The target is a type II toxin-antitoxin system HicB family antitoxin from Nocardiopsis.

Target sequence: MPPSETLRLTARIWPEEDGFVIQCVENGVTTEGDTYEEALKNIQEAVELYYEDEDVDFDLIHPEAAVVPFAIRLSA

Starting nanobody (VHH), numbered sequentially along the chain: QVQLVESGGGLVQAGDSLRLACAASGITSRLFAMGWFRQAPGKEREYIARINYSGDSTYYADSVKGRYTISRDNAKNTAYLQMNSLKPEDTANYYCAANTPINSRFRRESIDYWGQGTQVTVSS

Predicted complex (target, then binder):
């Protein structure tokens, strides 16, 4: 990873009662925002702050990965 | 090892202002979110304000919006709550709360660190 360039990461975001919860897939960092746009800003800041104190685990970063939904049948 | 210590509580009259401070010590990771809850006698603890690390994202409960202002000084690891136009209904024990970046959802059950509380009493 180039040390002076951006690190490409993936977030998943979902609504909860009063806003949105957002989580970085690669490291589990989780935050929130009142709007979709605020949540996106906050996850970037939270992840950047997280990596100021923690090493990046590059084994967990797969920029070529696909996100593929699939379905299963649940028996009751 | 992280300690949050509140200060600035006291007895004031309705209409007065008061400024609370919450100083964090023993920090091994930066605190992404800092904020305040309060608990009035016989009531559940109420989430009232939060600020992110940069200070550009804030939350206020409707009960305090327009009267309270949260801020922080990251060099001192301290959050502040400026409380203006105080009402008897603001009487409560005020608790500082903080989360590290790993999970900074500001919900009572997910708070990493709590202060011991500082009492604010507002008389008519």
């Amino acid at each position: 990873m180039p040390p002076s360039e951006t690190l490409r990461l993936t977030a998943r975001i979902w609504p909860e009662e009063d806003g949105f919860v957002i989580q970085c897939v690669e490291n589990g960092v989780t935050t929130e925002g009142d709007t979709y746009e605020e949540a996106l800003k906050n996850i970037q800041e939270a992840v950047e702050l997280y990596y100021e104190d923690e090493d990046v685990d590059f084994d967990l970063i797969h920029p070529e990965a696909a996100v593929v939904p699939f379905a299963i049948r649940l028996s009751a | 090892q992280v300690q949050l210590v509140e200060s600035g509580g006291g007895l004031v009259q309705a209409g007065d202002s008061l400024r609370l401070a919450c100083a964090a010590s023993g920090i091994t990771s930066r605190l992404f979110a800092m904020g305040w809850f309060r608990q009035a006698p016989g009531k559940e603890r109420e989430y009232i304000a939060r600020i992110n690390y940069s200070g550009d994202s804030t939350y206020y409960a409707d009960s305090v919006k327009g009267r309270y202002t949260i801020s922080r000084d990251n060099a001192k690891n301290t959050a502040y709550l400026q409380m203006n136009s105080l009402k008897p209904e603001d009487t409560a024990n005020y608790y500082c709360a903080a989360n590290t970046p790993i999970n900074s959802r500001f919900r009572r059950e997910s708070i990493d660190y709590w202060g011991q509380g500082t009492q604010v009493t507002v008389s008519s």

All structures and binding effects described here are predicted by a model, and none is an experimental finding.

Q: What does Asn103→Leu do in the binder's CDR3?

A: It is predicted to be deleterious. Asn103 only grazes target Thr30, yet with leucine the model cannot place the binder reliably. Such a faint contact does not explain the loss, though the loop may prefer a polar residue here. The starting sequence remains the working design.

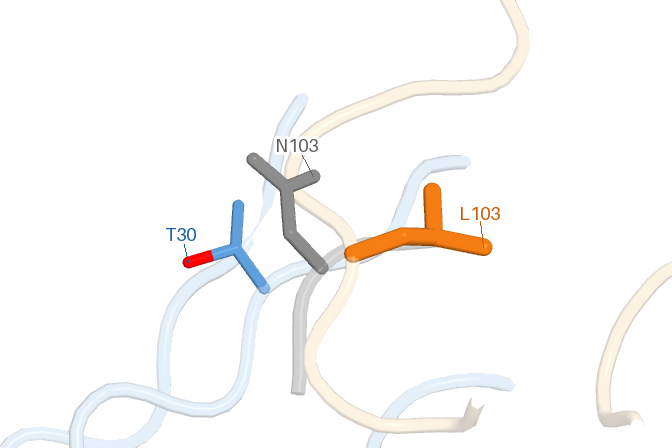
Asn103→Leu beside target Thr30, with the old side chain in gray, the new one in orange and the target in blue. Each close-up shows one of several predicted models, with close polar atoms joined by dashes; the text goes by what most predictions agree on, which may be fewer bonds.

Q: How does Arg105→Pro, also in CDR3, fare?

A: This mutant is a poorer predicted binder and is dropped. Arg105 forms a salt bridge with target Glu16 and rests against the target's strand residues Val21, Thr30 and Thr31. With proline, no dependable complex emerges. Proline lacks arginine's charge and reach, and may also distort the loop.

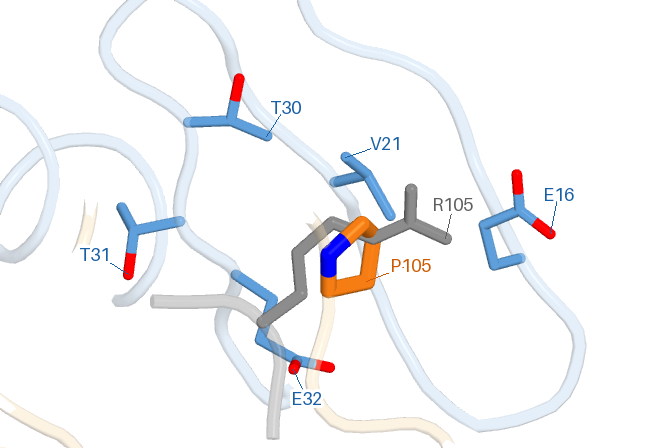
Arg105→Pro with target Glu16, Val21, Thr30, Thr31 and Glu32.

Q: What about Thr28→Arg in CDR1?

A: The mutation is predicted to be neutral and is not kept. Threonine and arginine alike only brush target Asp53, so the added positive charge finds no salt bridge.

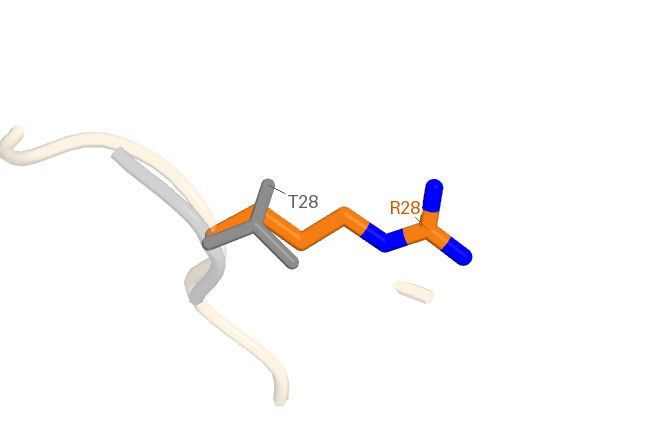
Thr28→Arg, with no target residue near enough to be drawn.

Q: What follows from Phe32→Glu in CDR1?

A: By the model, the mutant is more likely to bind, and it becomes the working design. Phenylalanine lies against Glu45, Ala46 and Leu49 on a target helix. Glutamate keeps those contacts while bringing a negative charge close to target Glu45. That would ordinarily be unfavorable, so the contacts leave the gain unexplained.

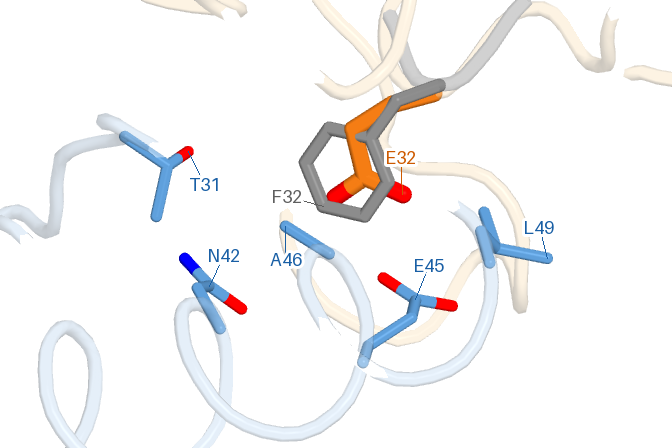
Phe32→Glu with target Thr31, Asn42, Glu45, Ala46 and Leu49.

Q: How does Glu32→Val at the same binder position compare?

A: It gives a poorer predicted binder, so glutamate stays. Valine still meets target Ala46 and Leu49 but loses target Glu45, against which binder Asn52 and Tyr53 now settle. Removing the like-charge pairing is not enough, perhaps because a short, branched side chain fits this site less well.

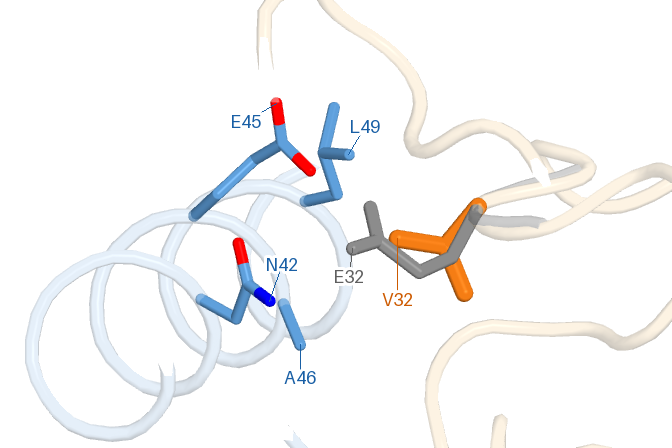
Binder Glu32→Val with target Asn42, Glu45, Ala46 and Leu49.

Q: What is the effect of Arg105→Tyr in CDR3?

A: The model makes binding less likely, and arginine is retained. Tyrosine trades the salt bridge to target Glu16 for a hydrogen bond. It lies against target Glu16, Val21 and Glu32, giving up Thr30 and Thr31. Binder Arg107 exchanges a salt bridge to target Glu17 for ones to Asp18 and Asp34, and binder Arg30 leaves target Leu49. Together with the proline result, this suggests that a long, flexible, positive side chain suits position 105.

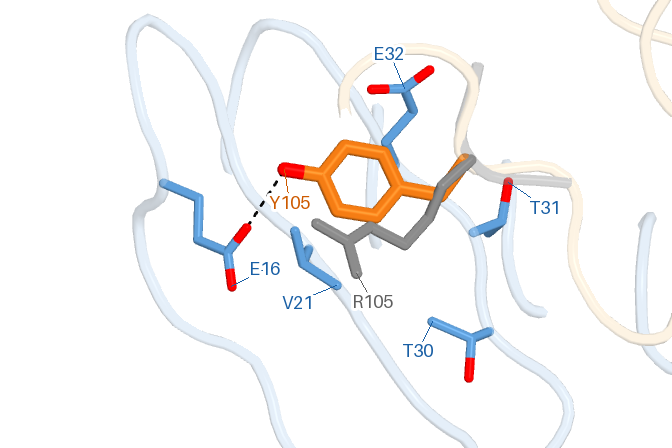
Arg105→Tyr with target Glu16, Val21, Thr30, Thr31 and Glu32.

Q: What happens with Ser54→Asp in CDR2?

A: It is predicted to be deleterious and is discarded. Serine hydrogen-bonds to target Glu45 through both backbone and side chain. Aspartate keeps the backbone bond but replaces the hydroxyl donor with a negative charge next to that glutamate, the probable cause of the loss.

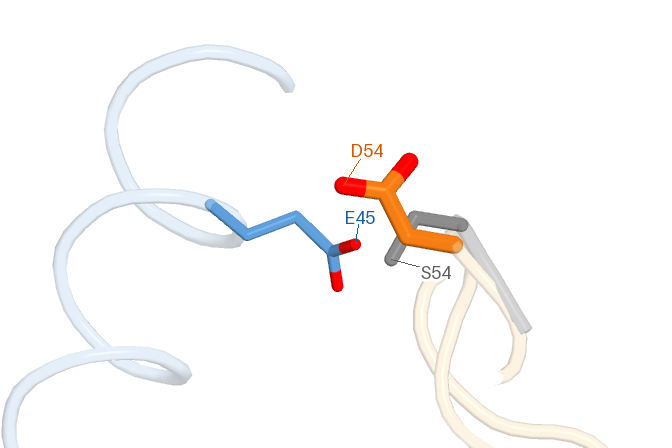
Ser54→Asp beside target Glu45.

Q: And Asp56→Ala, further along CDR2?

A: The predicted effect is neutral, leaving the working design unchanged. Asp56 forms a salt bridge with target Lys41 but also sits near the like charge of target Glu45. Alanine makes no lasting contact, so an attraction and a repulsion disappear together and may roughly cancel.

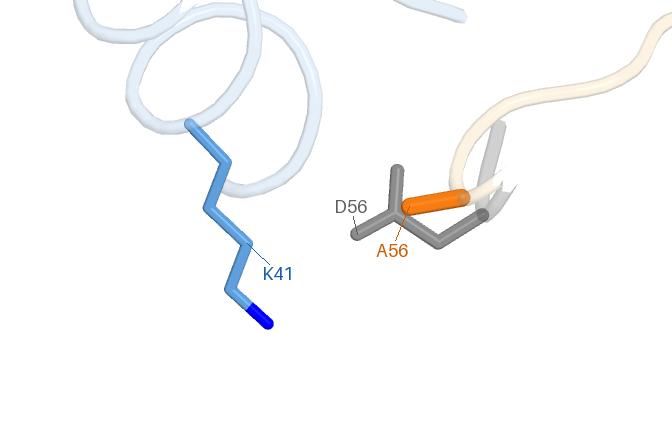
Asp56→Ala beside target Lys41.

Q: How does the model respond to Ser104→Arg in CDR3?

A: It predicts a far poorer binder, and serine stays. Ser104 pairs backbone to backbone with target Thr30 and hydrogen-bonds to target Thr31. With arginine, the binder's placement becomes uncertain. A residue held this close to a target strand probably has little room for a bulky side chain.

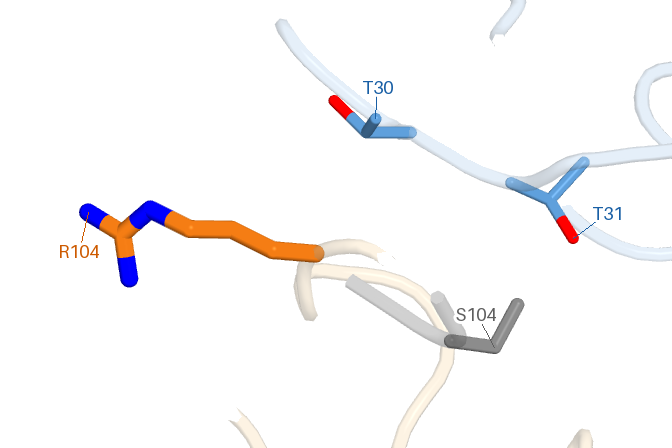
Ser104→Arg, overlaid on the earlier design's pose, with target Thr30 and Thr31.

Q: What does Glu32→Leu do in the binder's CDR1?

A: It is predicted to be strongly deleterious and is rejected. Glutamate rests against target Glu45, Ala46 and Leu49, whereas the leucine mutant has no trustworthy bound arrangement. Leucine might seem a natural partner for this partly nonpolar patch, but hydrophobicity alone appears insufficient.

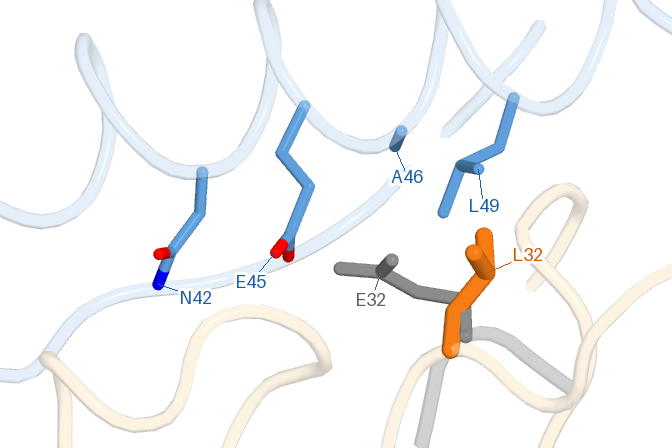
Binder Glu32→Leu with target Asn42, Glu45, Ala46 and Leu49.

Q: What comes of Asn103→Asp in CDR3?

A: The mutation is predicted to be beneficial and joins Phe32→Glu in the working design. Where asparagine skimmed target Thr30, aspartate sits against it. Binder Tyr53, Pro101 and Arg105 gain contact with target Glu45, Ala46 and Glu32, respectively, while binder Ile102 leaves target Val29 and Arg105 loses its salt bridge to target Glu16. Unlike leucine, aspartate keeps a small polar shape, and it may help by reseating the loop.

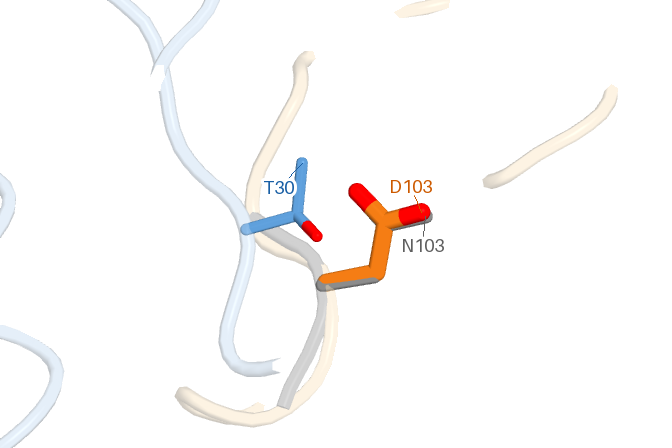
Asn103→Asp beside target Thr30.

Q: With Asp103 in place, how does binder Glu32→Leu fare?

A: Again the mutant is far less likely to bind, by the model, and is dropped. Glutamate's contacts with target Glu45, Ala46 and Leu49 give way to a complex that cannot be modelled with confidence. The change in CDR3 has not made leucine acceptable here.

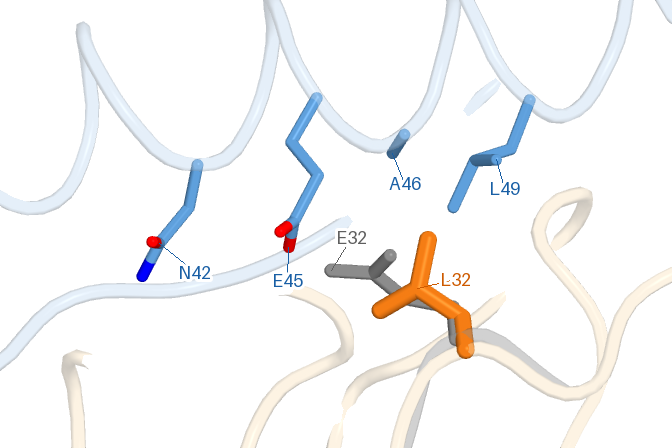
Binder Glu32→Leu with target Asn42, Glu45, Ala46 and Leu49.

Q: What is the result of Asp56→His in CDR2?

A: Predicted binding is about the same, so aspartate remains. Histidine gives up the salt bridge to target Lys41, removes the like charge near target Glu45 and only lightly meets target Glu38. Binder Asn52 gains a hydrogen bond to target Asn42. As with alanine, the Lys41 bridge looks dispensable.

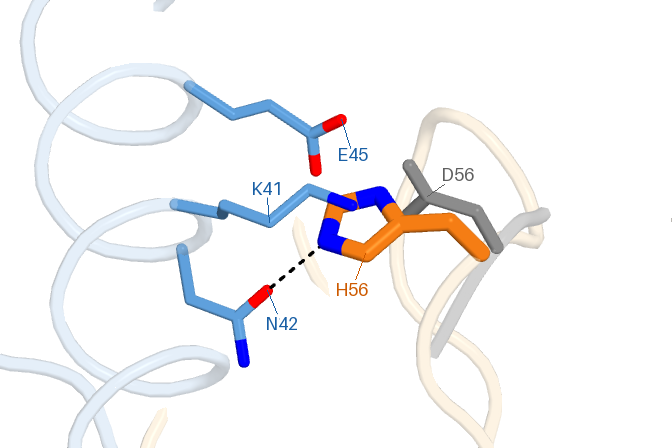
Asp56→His with target Lys41, Asn42 and Glu45.

Q: How does Arg50→Asn in CDR2 turn out?

A: The result is a much poorer predicted binder, which is set aside. Arg50 forms a salt bridge with Glu32 on a target strand, and with asparagine the model finds no convincing way to dock the binder. The shorter, uncharged side chain presumably cannot replace that link.

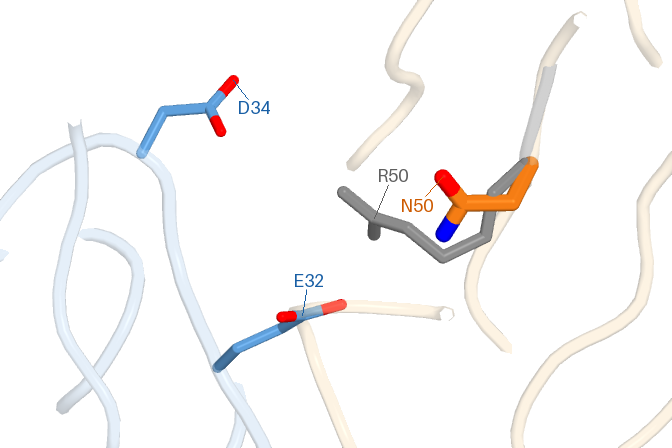
Arg50→Asn, overlaid on the earlier design's pose, with target Glu32 and Asp34.

Q: What about Glu32→Ile in the binder's CDR1?

A: It is predicted to be strongly deleterious, and glutamate is kept. Like valine, isoleucine touches target Ala46 and Leu49 but not Glu45. Binder Asn52 and Ile102 gain contact with target Glu45 and Val29, but binder Arg30, Pro101 and Asp103 lose their packing against target Leu49, Ala46 and Thr30, respectively. A branched aliphatic residue here seems to disturb the fit of both CDR1 and CDR3.

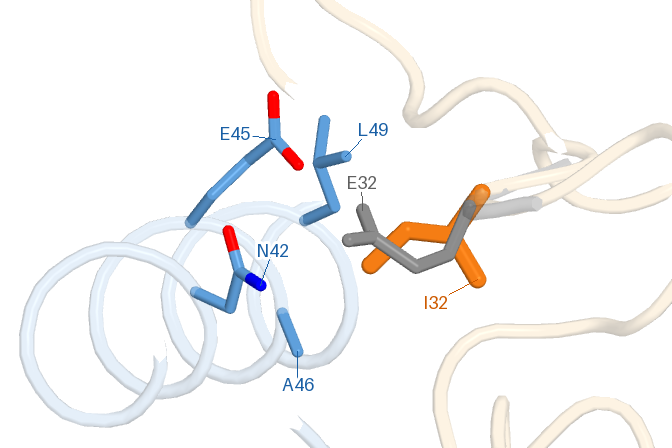
Binder Glu32→Ile with target Asn42, Glu45, Ala46 and Leu49.

Q: What does Asn52→Arg do in CDR2?

A: The prediction is neutral, and the mutation is not carried forward. Asparagine hydrogen-bonds to target Glu45. Arginine instead hydrogen-bonds to target Thr31, leans on target Asn42 and forms a salt bridge with target Glu32. Meanwhile, binder Arg50 loses its own bridge to that glutamate, binder Asp56 loses its bridge to target Lys41, and binder Glu32 no longer rests on target Glu45. The new contacts appear simply to replace old ones.

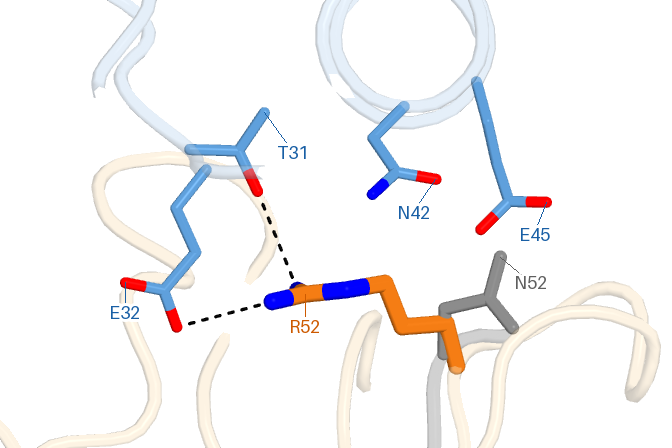
Asn52→Arg with target Thr31, Glu32, Asn42 and Glu45.

Q: What is the effect of Tyr59→Lys in CDR2?

A: The mutant is a better predicted binder and becomes the working design. Tyrosine has no consistent contact with the target, whereas lysine forms salt bridges with the target's loop residues Asp18 and Asp34 and lies against the latter. Binder Arg30 loses a backbone hydrogen bond to target Asp53. Giving these acidic loops a positive partner plausibly outweighs that loss.

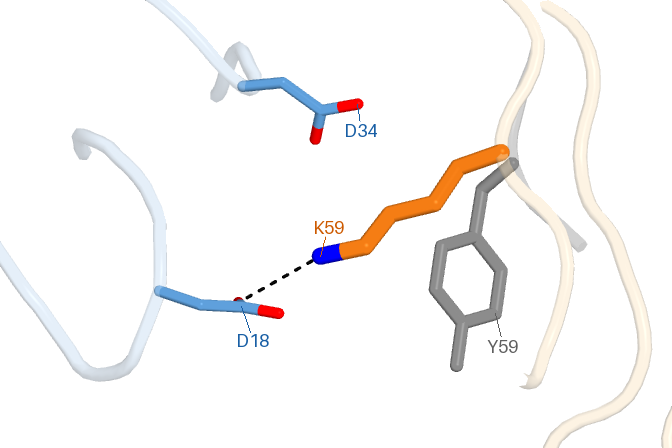
Tyr59→Lys with target Asp18 and Asp34.

The best design overall carries Phe32→Glu/Tyr59→Lys/Asn103→Asp. It is a far better predicted binder than the starting nanobody, although confidence in its modelled interface is only moderate.

Final sequence: QVQLVESGGGLVQAGDSLRLACAASGITSRLEAMGWFRQAPGKEREYIARINYSGDSTKYADSVKGRYTISRDNAKNTAYLQMNSLKPEDTANYYCAANTPIDSRFRRESIDYWGQGTQVTVSS

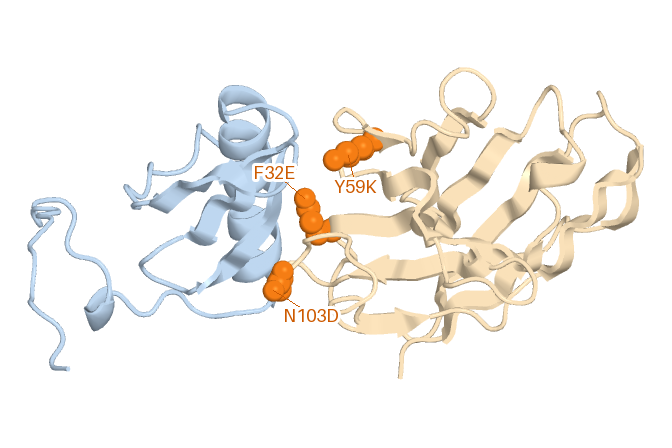
The whole final complex, with the target in pale blue, the binder in pale orange and the side chains that differ from the start as orange spheres.

Against this target, the predictions favor long, positive side chains that can reach the acidic residues of its strands and loops. Binder Arg50 pairs with target Glu32, Lys59 with target Asp18 and Asp34, and the untested Arg107 with target Glu16. Placement matters: arginine brings no predicted gain at binder position 28, where it forms no salt bridge, or at 52, where it takes over Arg50's partner.

Along the target strand at Thr30 and Thr31, binder Ile102 and Ser104 supply backbone hydrogen bonds. Here the model prefers small polar residues, aspartate at 103 and serine at 104, followed by arginine at 105. It disfavors leucine at 103, proline or tyrosine at 105, and especially arginine at 104.

On the target helix, binder Arg30, Glu32, Tyr53 and Pro101 gather around target Leu49, while binder Asn52 and Ser54 hydrogen-bond to target Glu45. Binder position 56 tolerates alanine or histidine, but at 54 serine's hydroxyl is preferred to aspartate's charge. At binder position 32, the predictions favor glutamate over phenylalanine despite the neighboring like charge, and they argue against valine and, more strongly, leucine and isoleucine.